Researcher: Which surface does the binder cover on our target, a micrococcal nuclease from Clostridia?

Modeller: Mostly loops, along with parts of nearby helices and strands, where charged side chains mix with exposed hydrophobic ones. Nothing here is a binding measurement: the structures and outcomes all come from a predictive model.

Researcher: The target sequence is: MRTVQATVTSVSDGDTVHVNLNGRDERVRMFGVNCPEISHPDLGIKEEPYGREAKAYTERQLTGKKVWLELDVQERDNYGRLLAYVWLEQPSSGSEEEVRTKMFNARLLLDGYAQVMTVSPNVKYADMFVKFQREAREQGKGLWGAAPVPTPGGGAGKQGSGSHYIGNARSKIFHLPTCDWAQKIAPHNRVEFGSREEALNARYRPCKVCGP

The starting minibinder is: QSLEETQFDLAEEAQDNESLRRHLYSKKDYYLFIRDMLEFYKKYGKGLSAEEFIRKFLEYMRKKYKVGRQPGEEELEKALIEFFEEYRRFFER

The predicted pose of the binder on its target:
């Protein structure tokens, strides 16, 4: 299995770093995972929960370190970033044991700093990453860390009154209230619905990310 | 203000588009992509057909970010043409 060695020079956010690769500055997007966003005021992006924590984690683990970059079928994105699996130790194979113990992308998932984001054609480790995310969620790691609360009577009372859905009047897309996109809708475009049927009757369509 | 809202609304639409999701990875990427497309339209896109605009925009992106054609770029081009036609009014403001 082929890798190229590089040194991490800085961390942009939890899933994006700069490296020195043979004397060149390269941006690396850690593929197969997505960390919560940090603040980008120039783009109007507000920080998401756990975004600073993911960045700090990546900074502690990678800054100044030699890493091994493994590329998949698509080597760069539309912005010229290298799309890579980042290995903390030179791997001997792509086995689950090697991935779990040596790959930083996998560590982000296992410790609850990222969610899986699989994008074709780069799917080499997709099944392992789904497994690792499930493990982190079941263990309440990181961004999954809300304590599990036993719910006697199950879904009773979960049909709460008030707003269950948030729509954008300009785009006509509606979301679950917990959807990251919903939290950024401009106040004068924000519409609340008490039921999914109300949103559909108002000709809004469901967000394909959060699936309301 | 209004430009920032337009950028967000278009980025929200882009992330909801299954064909575009195959090529953009995070919320930041959607925002950057839409911002670049809006800026390019403002400078060079007036009077172009959707096909001409998207072809020139993708060429601009490849030059700006020093990338060659990527796997699936023909599908991306088709998806962007359809996206631009549907939301043209947002670009023409």
């Amino acid at each position: 299995m082929r890798t190229v060695q590089a040194t991490v020079t800085s961390v942009s956010d939890g899933d994006t770093v700069h490296v020195n690769l043979n004397g060149r500055d390269e941006r690396v997007r850690m593929f197969g995972v997505n960390c919560p966003e940090i603040s980008h005021p120039d783009l109007g992006i507000k920080e998401e929960p756990y975004g600073r924590e993911a960045k700090a984690y990546t900074e502690r683990q990678l800054t100044g370190k030699k890493v091994w970059l493994e590329l998949d079928v698509q080597e760069r994105d539309n912005y010229g970033r290298l799309l890579a699996y980042v290995w903390l130790e030179q791997p001997s194979s792509g086995s689950e044991e090697e991935v779990r113990t040596k790959m930083f992308n996998a560590r982000l998932l296992l410790d609850g700093y990222a969610q899986v984001m699989t994008v074709s054609p780069n799917v080499k480790y997709a099944d392992m990453f789904v497994k690792f995310q499930r493990e982190a969620r079941e263990q309440g790691k990181g961004l999954w860390g809300a304590a599990p609360v036993p719910t006697p009577g199950g879904g009773a009372g979960k049909q709460g009154s008030g707003s269950h859905y948030i729509g954008n009047a300009r785009s006509k897309i509606f979301h679950l209230p917990t959807c990251d996109w919903a939290q950024k809708i401009a106040p004068h475009n924000r519409v609340e619905f008490g039921s999914r049927e109300e949103a559909l009757n108002a000709r809004y369509r469901p967000c394909k990310v959060c699936g309301p | 203000q209004s430009l920032e809202e337009t950028q967000f609304d278009l980025a929200e639409e882009a992330q909801d588009n299954e064909s575009l999701r195959r090529h953009l990875y995070s919320k930041k990427d959607y925002y950057l992509f839409i911002r670049d497309m809006l800026e390019f339209y403002k400078k060079y896109g007036k009077g172009l057909s959707a096909e001409e605009f998207i072809r020139k925009f993708l060429e601009y992106m490849r030059k700006k970010y020093k990338v060659g054609r990527q796997p699936g770029e023909e599908e991306l081009e088709k998806a962007l043409i359809e996206f631009f036609e549907e939301y043209r009014r947002f670009f023409e403001r």

Each variant is compared with the parent, the best design so far, and every mutation is in the binder. Take phenylalanine in place of Arg35 and histidine in place of Asp36, which graze target Asp42 and Leu43, and Tyr79, respectively. Does that weaken or strengthen the grip?

Modeller: It is predicted to weaken it, leaving no reliable pose. Such faint original contacts don't explain why.

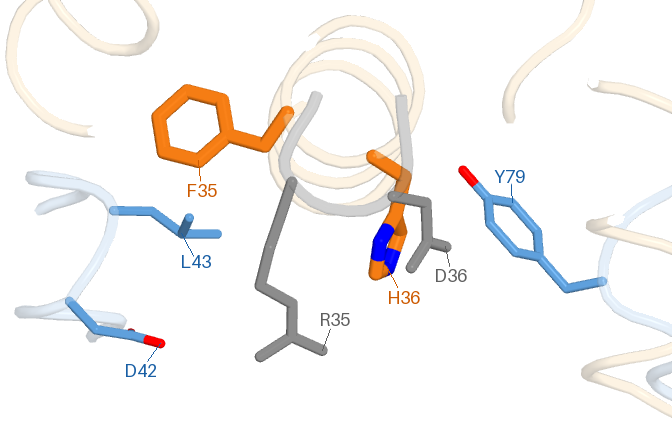
Phenylalanine in place of Arg35 and histidine in place of Asp36 beside target Asp42, Leu43 and Tyr79, with old side chains gray, new ones orange and target residues blue. Dashes in these pictures mark polar contacts in a single prediction; only those that persist from model to model count as bonds in the text.

Researcher: Would methionine in place of Phe8, glutamine in place of Asp29, lysine in place of Arg35 and glutamate in place of Asp36 hurt the grip? Phe8 rests on target Trp181, Lys184 and Ile185, and Asp29 forms a salt bridge with target Arg81.

Modeller: Yes, predicted binding weakens, and the placement is uncertain. Neutral glutamine cannot keep that salt bridge, which may contribute.

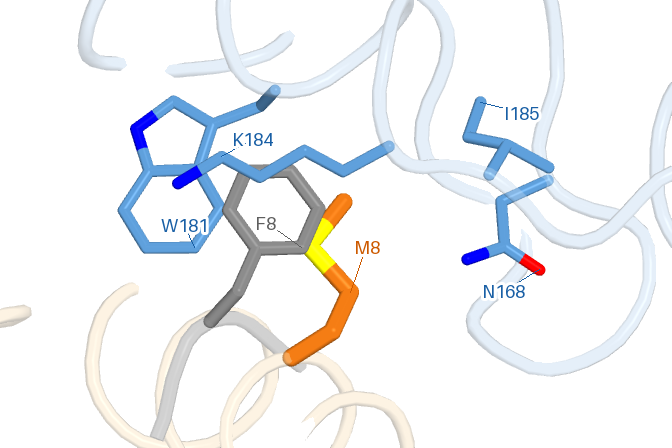
Methionine in place of Phe8, with target Trp181, Lys184 and Ile185.

Researcher: What do arginine in place of Lys28 and leucine in place of Tyr31 do to the strength of the complex? Both old residues touch target Leu43 and Ile45; Lys28 also reaches His40 and Glu37, and Tyr31 reaches Trp181.

Modeller: They strengthen it in the model, and both carry forward. Arg28 keeps a backbone hydrogen bond to target Glu37 and lies against His40 and Ile45, despite like charges nearby. Leu31 keeps target Leu43 and Ile45, and binder Arg35 gains a hydrogen bond to target Asp42's backbone. Compact leucine may suit this aliphatic patch, though the credit is shared.

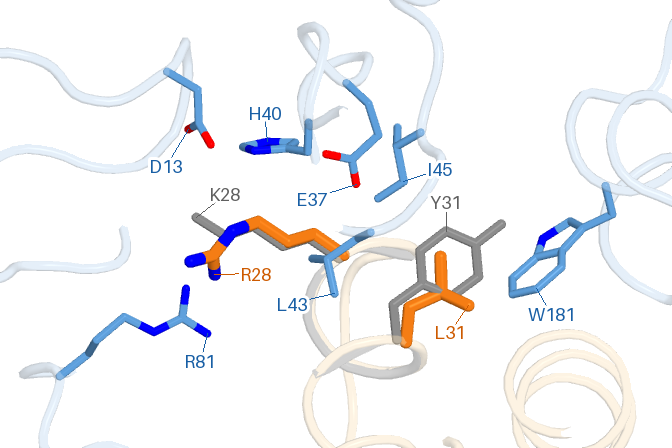
Arginine in place of Lys28 and leucine in place of Tyr31, with target Glu37, His40, Leu43 and Ile45.

Researcher: Consider glutamate in place of Gln15, phenylalanine in place of Leu24, tryptophan in place of Tyr25 and methionine in place of Phe33. Gln15 touches target Trp181, Leu24 nothing consistently, Tyr25 a patch including Phe31, Leu83 and Val119, and Phe33 Tyr79. Weaker or stronger?

Modeller: Stronger, by prediction, so this becomes the parent. Trp25 covers the same patch, Glu15 only brushes the target, and Met33 keeps just a backbone hydrogen bond to target Tyr79. Binder Phe24 and Asp29 now meet that tyrosine too, possibly explaining the gain.

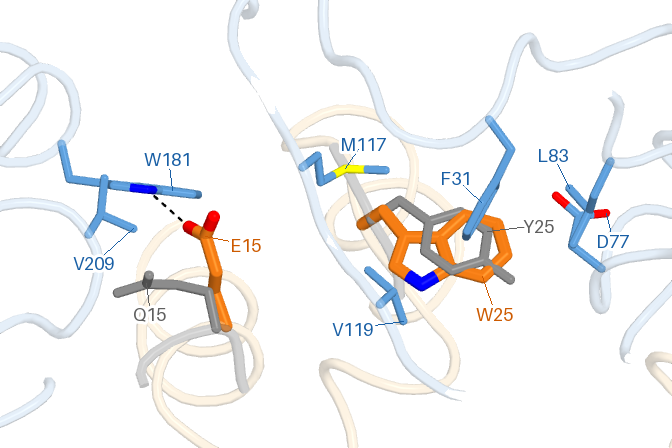
Tryptophan in place of Tyr25 and glutamate in place of Gln15, with target Phe31, Leu83, Val119 and Trp181.

Researcher: Would arginine in place of Phe8, now against target Lys184, and glutamate in place of Leu32, against target Leu43 and Tyr79, hurt?

Modeller: Yes, the predicted loss is large, with no dependable pose. A carboxylate between those hydrophobic side chains is probably costly.

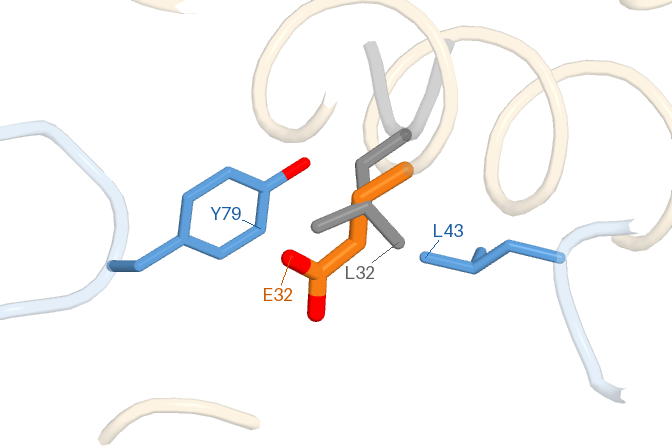
Glutamate in place of Leu32, with target Leu43 and Tyr79.

Researcher: What about aspartate in place of Glu15, which skims target Trp181 and Val209, with asparagine in place of Asp29, which touches target Tyr79 and pairs with Arg81?

Modeller: The modelled complex is much weaker and its arrangement unresolved. Asparagine keeps aspartate's shape without its charge, again suggesting that the salt bridge matters.

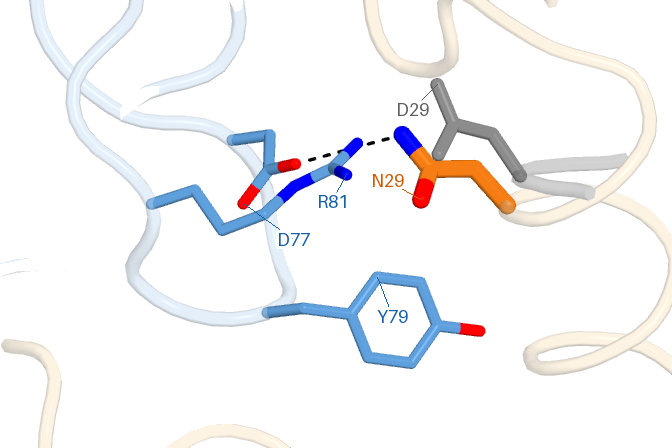
Asparagine in place of Asp29, with target Asp77, Tyr79 and Arg81.

Researcher: Do serine in place of Thr6, valine in place of Asp9, glycine in place of Arg28 and methionine in place of Glu86 weaken or strengthen the grip? Only Arg28 has lasting contacts, with target His40 and Ile45.

Modeller: They are predicted to weaken it sharply, and no trustworthy pose emerges. Glycine is the likeliest cause, since it removes the side chain and tends to destabilize helices.

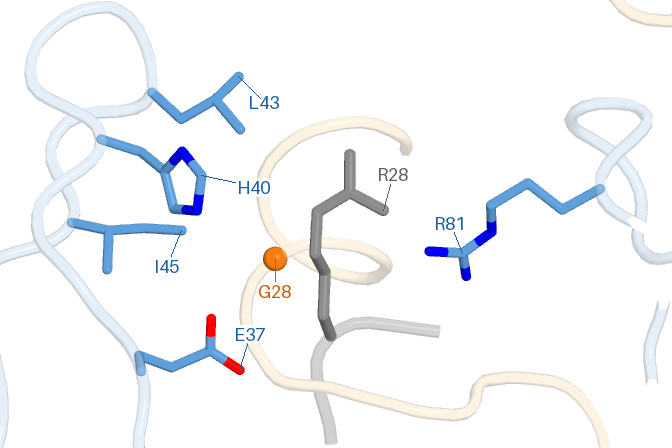
Glycine in place of Arg28, with target Glu37, His40 and Ile45.

Researcher: Would serine in place of Phe8 and glutamate in place of Asp16 hurt? Phe8 touches target Lys184, while Asp16 touches Ile173 and pairs with Arg205.

Modeller: Yes, expected binding falls greatly, without a settled pose. Glutamate preserves the charge, and the contacts offer no clear explanation.

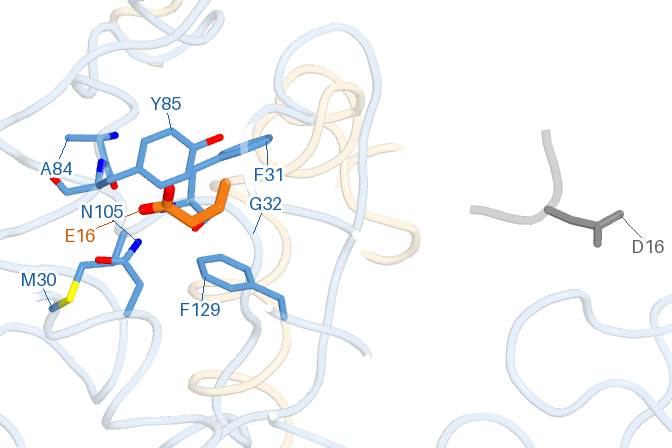
Glutamate in place of Asp16, with the variant laid onto the parent's pose and target Met30, Phe31 and Tyr85 drawn.

Researcher: What do alanine in place of Phe8 and phenylalanine in place of Arg21 do to the complex? Each old residue sits against a target lysine, Lys184 and Lys208 respectively.

Modeller: They strengthen it greatly in the prediction, and both are kept. The binder shifts: Ala8 has no lasting contact, Phe21 lies on target Trp181, and binder Trp25 gains a backbone hydrogen bond to target Arg29. Trading charge repulsion for aromatic packing probably helps, and the ring at binder position 8 appears dispensable.

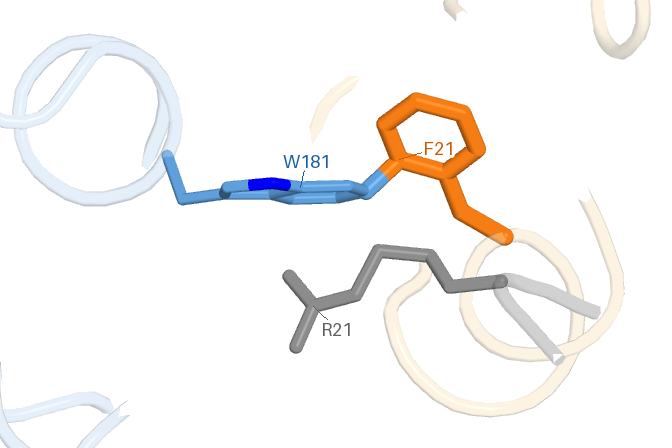
Phenylalanine in place of Arg21 beside target Trp181, with the old binder laid onto the new pose.

Researcher: Do phenylalanine in place of Leu3 and tyrosine in place of Trp25 weaken or strengthen the grip? Leu3 has no persistent contact; Trp25 lies on target Arg29, Phe31, Asp77, Leu83 and Val119.

Modeller: They strengthen the predicted grip, giving a new parent. Tyr25 keeps those partners except Asp77, Phe3 makes no regular contact, and binder Gln7 gains a hydrogen bond to target Asp42's backbone. Either ring seems acceptable at position 25, and the source of the gain is unclear.

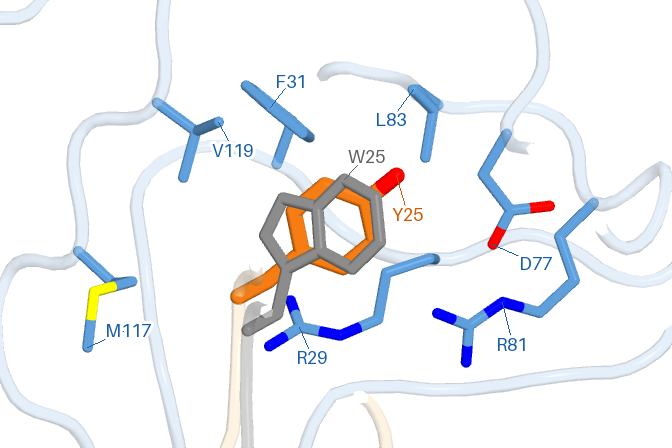
Tyrosine in place of Trp25, with target Arg29, Phe31, Leu83 and Val119.

Researcher: Would asparagine in place of Arg28 and valine in place of Leu32 hurt? Arg28 meets target Glu37, His40 and Ile45, and Leu32 spans Leu43 and Tyr79.

Modeller: Yes, modelled binding is far weaker. Of those target partners, Asn28 retains only Ile45 and Val32 only Tyr79. The shorter side chains probably lack the reach.

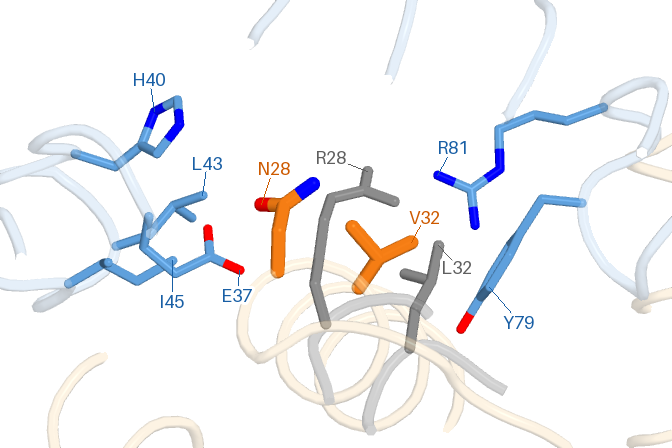
Asparagine in place of Arg28 and valine in place of Leu32, with target His40, Leu43, Ile45 and Tyr79.

Researcher: What is the effect of tyrosine in place of Glu18, which hydrogen-bonds to target Trp181, and leucine in place of Tyr65, which rests on target Tyr79?

Modeller: The predicted complex is much weaker, with no convincing placement. Losing either the hydrogen bond or the ring-to-ring contact could be responsible.

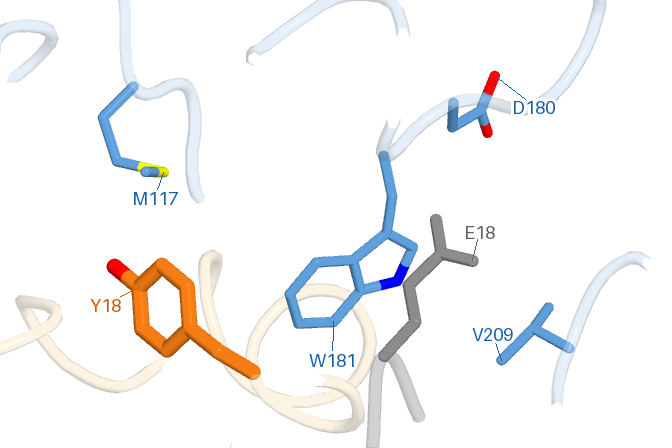
Tyrosine in place of Glu18 near target Asp180 and Trp181, with the variant laid onto the parent's pose.

Researcher: Do asparagine in place of Gln7, which bonds to target Asp42's backbone, and phenylalanine in place of Tyr65, on target Tyr79, weaken or strengthen the grip?

Modeller: Neither: the predicted grip is essentially unchanged, and the parent stays. Phe65 still meets target Tyr79, suggesting the hydroxyl is unnecessary. Asn7 loses its bond and binder Arg35 its salt bridge to target Asp42, apparently at little cost.

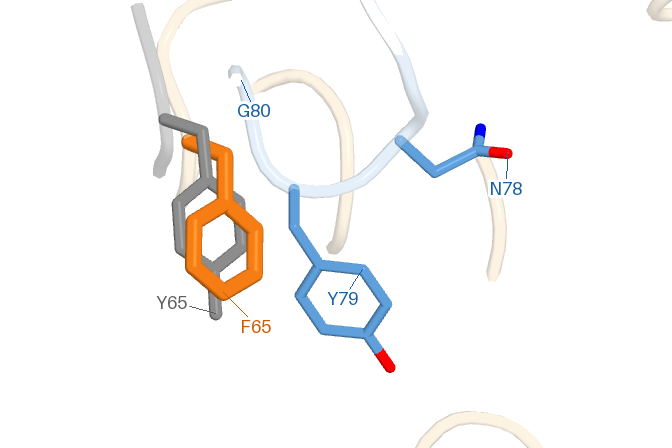
Phenylalanine in place of Tyr65, with target Asn78, Tyr79 and Gly80.

Researcher: Would lysine in place of both Arg28 and Leu32, asparagine in place of Tyr65 and serine in place of Gln70 hurt? The first three cover target His40, Leu43, Ile45 and Tyr79; Gln70 touches target Gln74 and Arg76.

Modeller: Yes, computed binding weakens. Lys32 keeps its partners and Asn65 adds a hydrogen bond to target Asn78's backbone, but Lys28 loses target Ile45 and Ser70 loses Arg76. Those losses may outweigh the new bond.

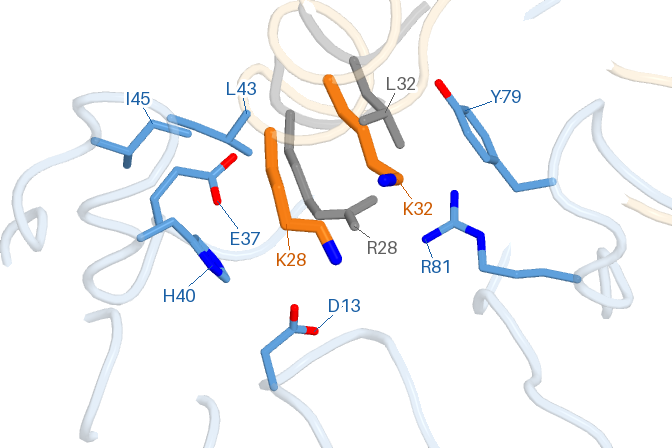
Lysine in place of Arg28 and of Leu32, with target His40, Leu43, Ile45 and Tyr79.

Researcher: What do arginine in place of Glu18, bonded to target Trp181, and tyrosine in place of Phe24, grazing target Met117 and Val119, do to the complex?

Modeller: They weaken it in the model. Tyr24 stays peripheral, while Arg18 touches target Trp181 without the hydrogen bond, perhaps because arginine cannot accept one from the indole.

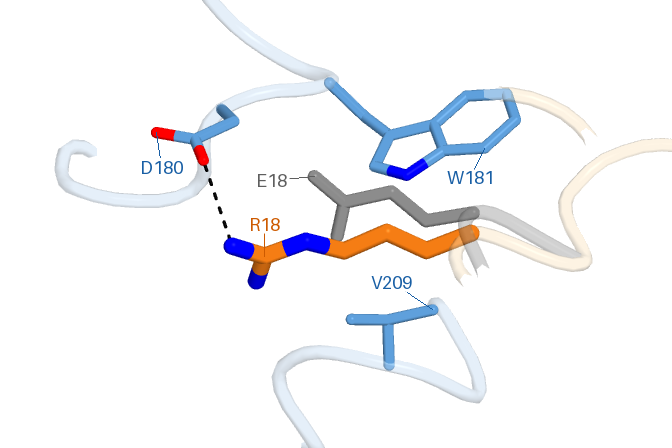
Arginine in place of Glu18, with target Asp180, Trp181 and Val209.

Researcher: Take alanine in place of Glu13, glutamine in place of Arg28, and arginine in place of both Tyr65 and Gln70. Glu13 has no stable contact; the others engage target His40 and Ile45, Tyr79, and Arg76, respectively. Weaker or stronger?

Modeller: Far weaker, the model predicts, with no credible pose. Arginine near target Arg76 could be repelled, though several contacts are disturbed together.

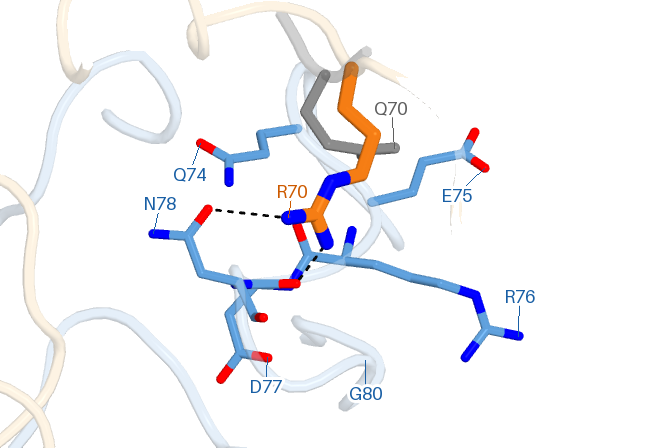
Arginine in place of Gln70, with target Gln74, Glu75 and Arg76.

Researcher: Would isoleucine in place of Phe21, tryptophan in place of Arg22, glutamine in place of Arg28 and isoleucine in place of Tyr65 hurt? Phe21 lies on target Met117 and Trp181, Arg22 brushes Thr118 and Val119, Arg28 meets His40 and Ile45, and Tyr65 meets Tyr79.

Modeller: Yes, predicted binding drops steeply and the position is left in doubt. Removing both rings along with Arg28 plausibly sacrifices too much packing.

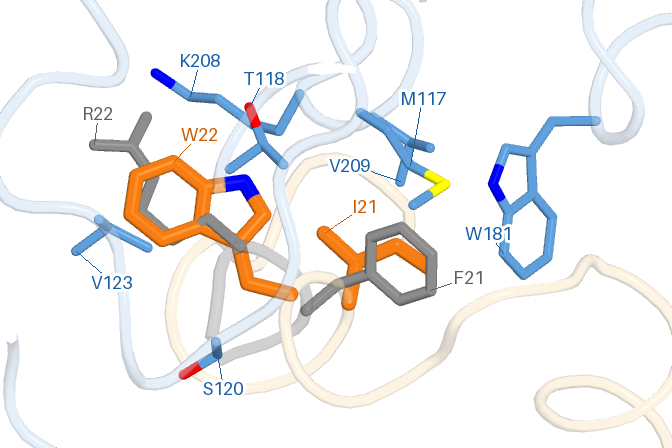
Isoleucine in place of Phe21 and tryptophan in place of Arg22, with target Met117, Val119 and Trp181.

Researcher: What do methionine in place of Phe24, near target Met117 and Val119, and valine in place of Arg28, against target Glu37, His40 and Ile45, do to the complex?

Modeller: They weaken it greatly in the prediction. The binder moves, Val28 has no lasting contact, and Met24 only skims target Asn78. Short, branched valine probably cannot match arginine's reach.

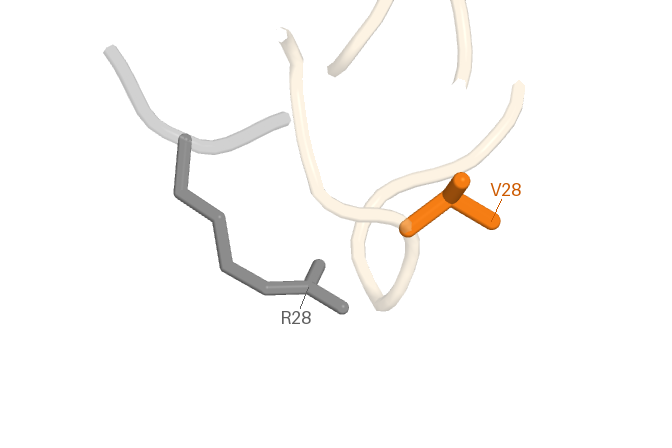
Valine in place of Arg28, with the old binder laid onto the new pose and no target residue close enough to draw.

Researcher: Which design is best overall?

Modeller: The parent that gained Phe3 and regained Tyr25. It also carries Ala8, Glu15, Phe21, Phe24, Arg28, Leu31 and Met33. Its modelled interface is confident, and its predicted binding far better than the start's.

Its sequence is: QSFEETQADLAEEAEDNESLFRHFYSKRDYLLMIRDMLEFYKKYGKGLSAEEFIRKFLEYMRKKYKVGRQPGEEELEKALIEFFEEYRRFFER

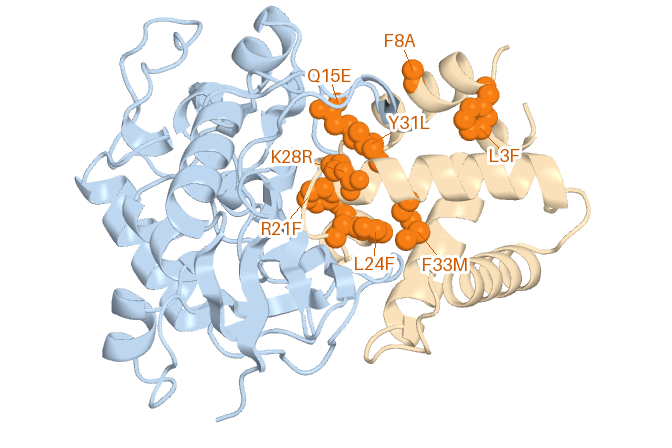
The final complex, with the target pale blue, the binder pale orange and side chains that differ from the start as orange spheres.

Researcher: What does this target want from a binder?

Modeller: The predictions favor rings at binder positions 21, against target Met117 and Trp181; 25, over Phe31, Leu83 and Val119; and 65, against Tyr79. They favor leucines at 31 and 32 on the patch formed by target Leu43, Ile45 and Tyr79, and the long Arg28 across target His40 and Ile45. Among polar contacts, they favor binder Asp29 pairing with target Arg29 and Arg81, and binder Glu18 bonding to target Trp181.

They disfavor shortening binder position 28, shrinking or charging 32, neutralizing 29, and losing the hydrogen bond at 18 or the ring at 65. Since mutations always come in groups, each preference is an inference.